User: The target is a bacterial YCII-related domain-containing protein: MLYIIYQEDRDEGAAEIRKQIKPAHLAYLASFESKLVLGGALLAEDGVKRTGSVLILNMGSLAEAEAFSRDEPFRKAGLFKSVKISHMRRGQWNPAAAPATAEGN

The starting binder is a nanobody: QVQLQESGGGLVQAGGSLRLSCAASGYPIGRLIVAWYRQAPGKEREFVAAISKVGVGAYADSVKGRFTISRDNAKNTVYLQMNSLKPEDTAVYYCAAYLLSGEVFLLYWGQGTQVTVSS

In silico complex, binder last:
Amino acid sequence: MLYIIYQEDRDEGAAEIRKQIKPAHLAYLASFESKLVLGGALLAEDGVKRTGSVLILNMGSLAEAEAFSRDEPFRKAGLFKSVKISHMRRGQWNPAAAPATAEGN
Amino acid sequence: QVQLQESGGGLVQAGGSLRLSCAASGYPIGRLIVAWYRQAPGKEREFVAAISKVGVGAYADSVKGRFTISRDNAKNTVYLQMNSLKPEDTAVYYCAAYLLSGEVFLLYWGQGTQVTVSS
């Protein structure tokens, strides 16, 4: 089943937390490679400043998605001021529409 | 307290291979998230590779396909196998460990080991 996790960064200190915790975060996500459908940064309108993240996960239940989120290193370090987890179903699916740039495929 | 000791650095020709070791003491390395960083002269310390508690590796784009991170819990050691080495890989390599225990986040650093890749 698919779950979207929408996360917004705290107002201050987010960049330092991201820099410090990034290796732990990457290792954590790598352990879920077979379940991670999409991961991405939320950006400010300037297209540069990071304001949060979105994850789409293939999990067995909401409880599994919540457990993943509670144990995730950025969240444990206090990076996010809000986390919202929703059960979803894939409707339209067209990854080839993503740009060939670093922001896409 | 976690103590980390890197070893296995040295001088190697371009295209060669080297294996770095990060031996931990004072704590089981299998309960840690462990990463390798490197710092070239005049540059900031940069991420190289990390290994999760369950043994899955993640890599910087610059080393993906050439470097492999692994762990031996019986020896309490994490390894970085570096193949197809380039002069651009020349740096001091640091091992770092992350301990996430309840509300406490602790980061431990080794002292570094020099890798020099000659052309």

Where do they meet?

Model: All structures and outcomes here come from prediction, and no binding was measured. Numbering each chain sequentially, the nanobody covers a helical patch. Its A35, Y37, F47 and A50 gather around target P23, CDR2 lies along target L26, A27, A30 and S31, and CDR3 reaches target Q20, I21 and K76.

User: Trial 1 makes two CDR2 mutations, I51->M and G57->F. I51 grazes target A27, and G57 grazes target A30. What happens?

Model: The pair gives a predicted loss against the start, which remains the running best. The variant cannot be placed reliably, so its contacts are unknown.

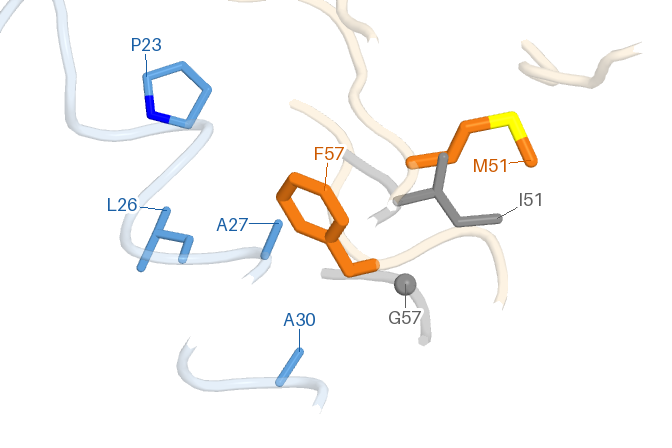
I51->M and G57->F near target A27 and A30, with old side chains gray, new ones orange and target residues blue. Each close-up shows one of several predicted models, with close polar atoms joined by dashes; the text goes by what most predictions agree on, which may be fewer bonds.

User: Trial 2 takes G57->F alone, at that glancing contact with target A30. How does it fare?

Model: It is also a predicted loss, with no dependable pose. This mutation suffices to do harm, perhaps because the ring lacks room or the loop needs glycine's flexibility.

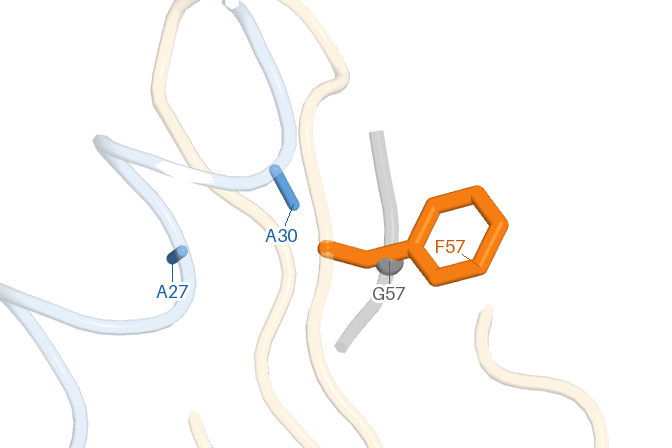
G57->F laid onto the earlier pose, beside target A27 and A30.

User: In trial 3, CDR3 gets V104->G. The valine has no consistent target contact. Does it matter?

Model: It brings a predicted gain and becomes the running best. G104 brushes target K76 and A77, and binder F105 now rests against target A77. Glycine may let the loop settle closer.

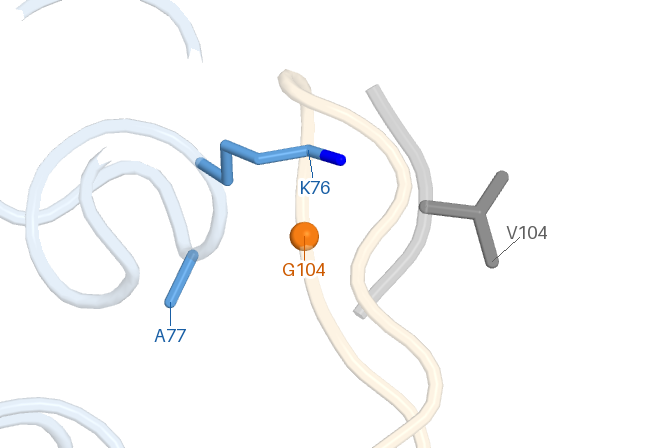
V104->G near target K76 and A77, with the old binder laid onto the new pose.

User: What about trial 4, A35->D in CDR1 with S101->G in CDR3? The old residues lightly contact target P23 and K76, respectively.

Model: A large predicted loss follows, with no reliable placement. Burying a charge beside the nonpolar proline could be costly, though neither mutation is isolated.

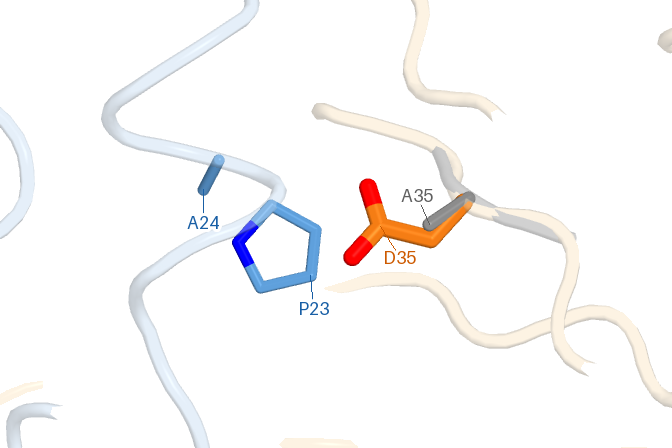
A35->D laid onto the earlier pose, near target P23 and A24.

User: Trial 5 is V56->L, where the CDR2 valine sits against target A30 and S31. What does one more carbon do?

Model: It causes a large predicted loss and leaves the pose uncertain. Both side chains are hydrophobic, so shape probably matters: compact valine may fit where leucine reaches too far.

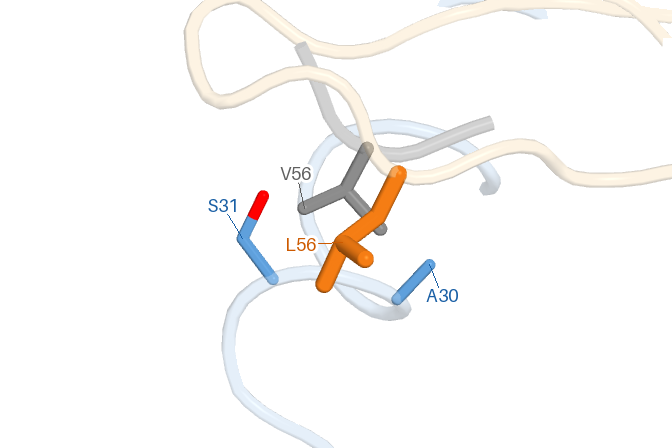
V56->L beside target A30 and S31.

User: And trial 6, S52->L? This CDR2 serine lies against target A27.

Model: The predicted loss is large, and no clear pose emerges. A serine facing an alanine suggests a narrow gap, which leucine would likely overfill.

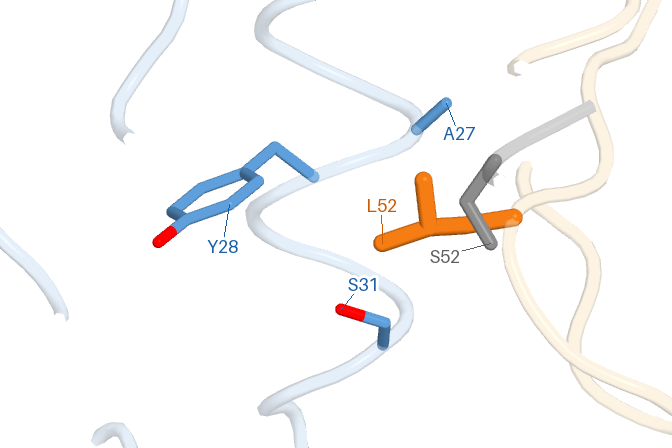
S52->L with target A27, Y28 and S31.

User: Trial 7 combines A50->M and G102->L. In CDR2, A50 meets target P23; in CDR3, G102 shares a backbone-to-backbone hydrogen bond with target K76. The result?

Model: Together they produce a large predicted loss, without a trustworthy pose. Methionine might crowd the proline, leucine might distort the hydrogen-bonded loop, or both.

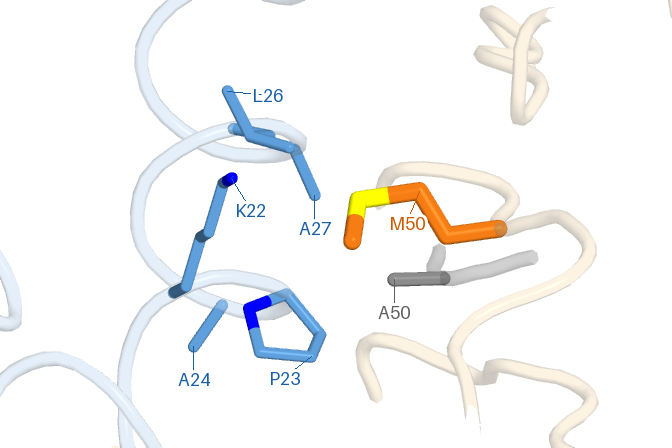
A50->M near target P23, L26 and A27.

User: Trial 8 puts S101->I and E103->D into CDR3. Both old residues only skim target K76. What changes?

Model: The prediction is essentially level, so the running best stays. Both replacements still skim target K76, suggesting that these side chains contribute little to the interface.

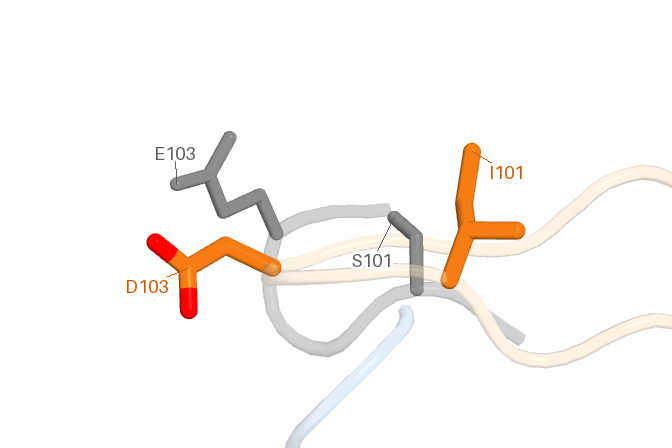
S101->I and E103->D, with the old binder laid onto the new pose.

User: Trial 9 pairs G102->A, at the backbone bond to target K76, with L107->H, where the CDR3 leucine leans on target Q20. How does that go?

Model: It ends in a large predicted loss and an unresolved pose. Even alanine restricts backbone shapes open to glycine, while histidine is more polar than leucine. Either could be responsible.

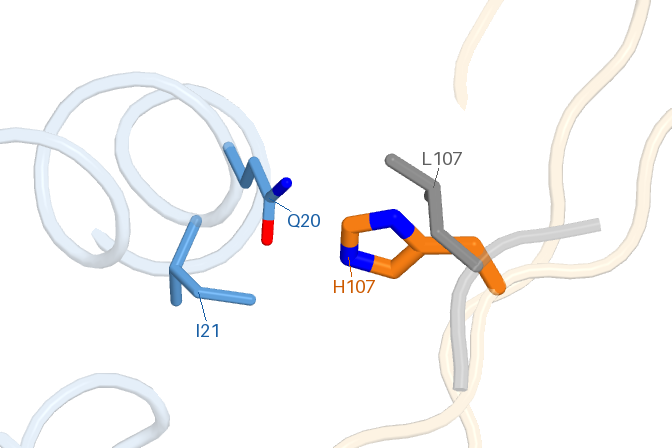
L107->H beside target Q20 and I21.

User: Trial 10 joins G102->A to Y98->N. In CDR3, Y98 hydrogen-bonds to the backbone of target Q20 and contacts target I21, P23 and A24. What is predicted?

Model: A large loss, with no firm placement. Asparagine is probably too short to replace the ring and its hydroxyl, but the glycine mutation clouds the attribution.

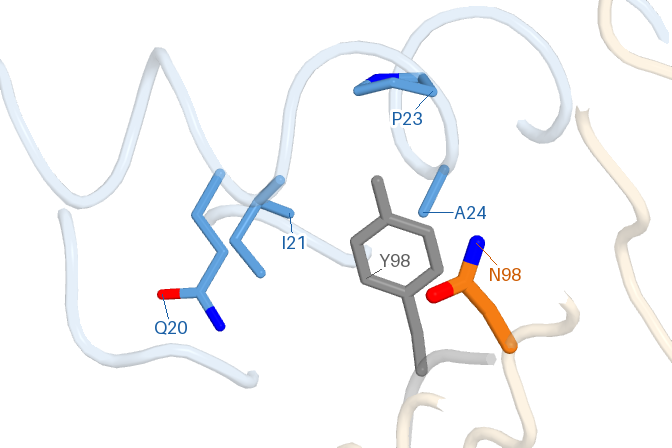
Y98->N with target Q20, I21, P23 and A24.

User: Trial 11 tries A50->G at the contact with target P23, plus G102->S at the bond to target K76. What comes of it?

Model: This variant shows a large predicted loss and cannot be positioned confidently. Removing alanine's methyl may leave a gap, and serine may strain the loop. Their effects cannot be separated.

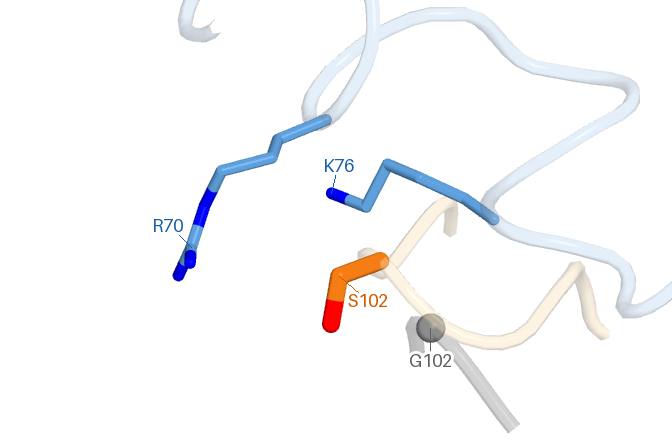
G102->S laid onto the earlier pose, near target R70 and K76.

User: Trial 12 has A58->L and Y98->D. A58 in CDR2 touches target L26 and A27, while Y98 covers target Q20, I21, P23 and A24. How does it compare?

Model: Against the running best it is a large predicted loss, with no usable pose. Aspartate trades aromatic packing for a charge, which could explain the result whatever leucine does.

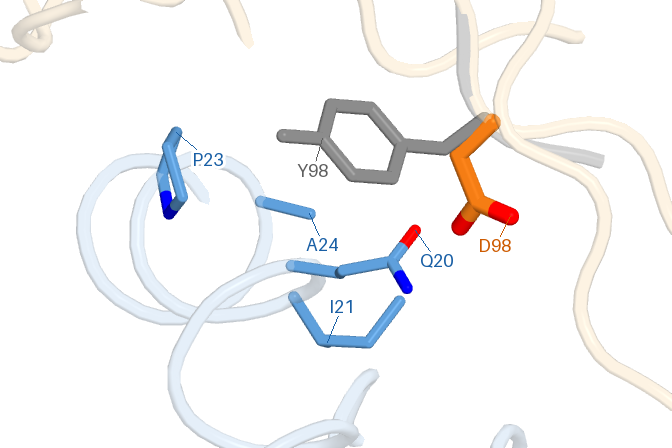
Y98->D laid onto the earlier pose, with target Q20, I21, P23 and A24.

User: Trial 13 changes only the alanine facing target P23, A50->K. What then?

Model: That alone yields a large predicted loss. The pose is undetermined, but a long, charged side chain seems ill suited to a snug nonpolar contact.

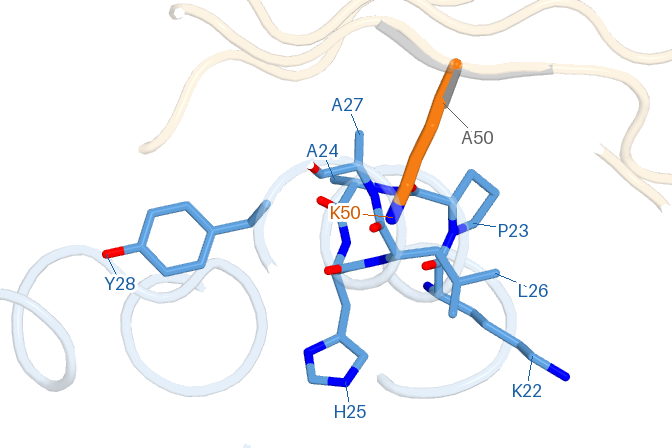
A50->K laid onto the earlier pose, along target K22 through Y28.

User: And L107->K in trial 14, replacing the leucine against target Q20?

Model: Here too the predicted loss is large and the placement unreliable. Leucine may cover the glutamine's nonpolar stem better than lysine or the earlier histidine can.

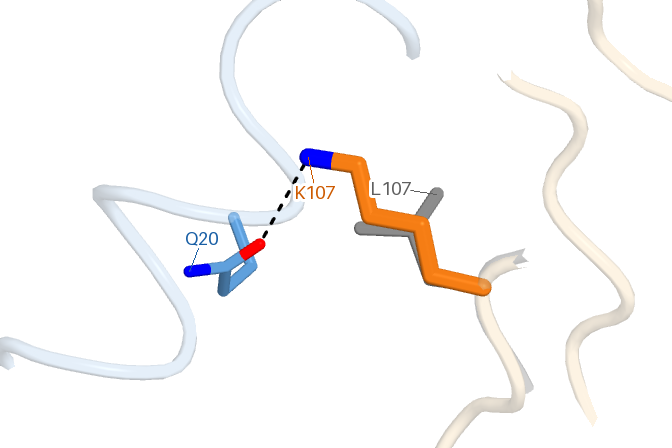
L107->K beside target Q20.

User: Trial 15 makes A58->V and F105->L. A58 touches target L26 and A27, and F105 in CDR3 contacts target I17, Q20, I21 and A77. Where does it land?

Model: A large predicted gain makes it the running best. V58 keeps the same partners, L105 sits against target I21, P73 and K76, and binder S101 gains a backbone hydrogen bond to target K76. Valine may fill spare room while leucine lets CDR3 reseat, but neither can be credited alone.

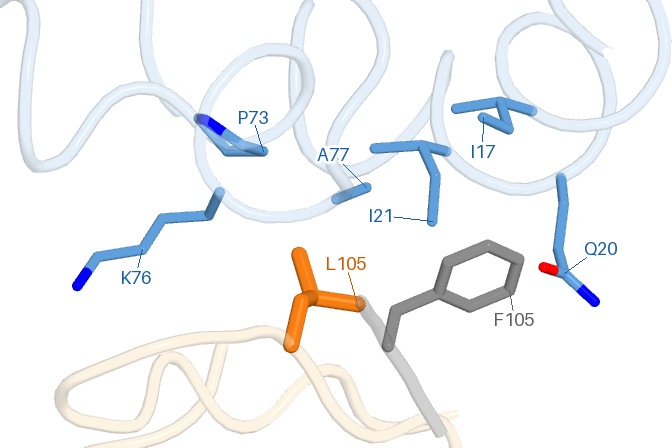
F105->L among target I17, Q20, I21, P73, K76 and A77.

User: Trial 16 adds K53->R in CDR2 and L106->S in CDR3. Neither old residue holds a lasting target contact. Any effect?

Model: There is a predicted gain, and both mutations are kept. R53 forms a salt bridge with target D71, while S106 has no regular partner. Arginine's broad charged group suits a carboxylate and plausibly explains the gain, though serine could help indirectly.

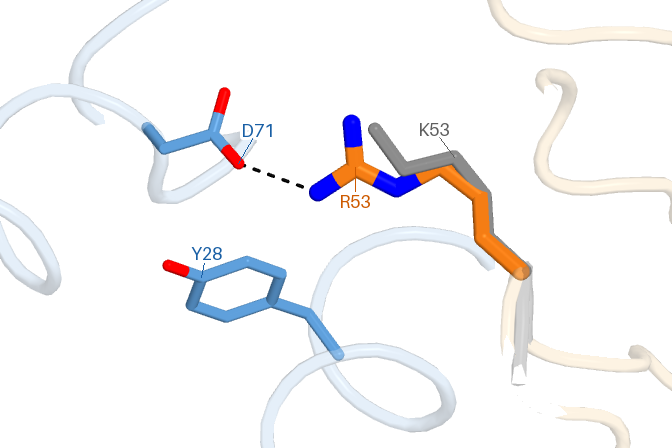
K53->R near target Y28 and D71.

User: Which design ranks highest overall?

Model: The trial 16 design, a large predicted gain over the start: QVQLQESGGGLVQAGGSLRLSCAASGYPIGRLIVAWYRQAPGKEREFVAAISRVGVGVYADSVKGRFTISRDNAKNTVYLQMNSLKPEDTAVYYCAAYLLSGEGLSLYWGQGTQVTVSS

It carries K53->R, A58->V, V104->G, F105->L and L106->S. Its confidently modelled interface also includes two framework links: E44 forms a salt bridge with target K19, and Y37 hydrogen-bonds to the backbone of target Q20.

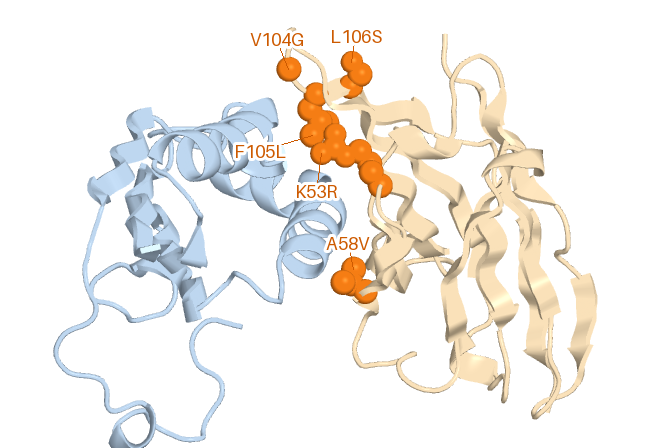
The final complex, with the target pale blue, the binder pale orange and side chains that differ from the start as orange spheres.

User: What does this target want from a binder?

Model: The predictions favor compact binder side chains along the helix: A50 at target P23, S52 at target A27, and V56 at target A30 and S31. In CDR3 they favor glycine at 104 and nonpolar L107 against target Q20.

Evidence from paired mutations is less direct. It supports aromatic Y98 near target I21 and A24, flexible G102 near target K76, modest hydrophobic residues at binder positions 58 and 105, and R53 opposite target D71.

Avoid extra bulk at binder positions 50, 52, 56 and 57, and charge at 50 and 107, probably also at 35 and 98. The favored salt bridges lie outside this closely fitted, largely nonpolar center.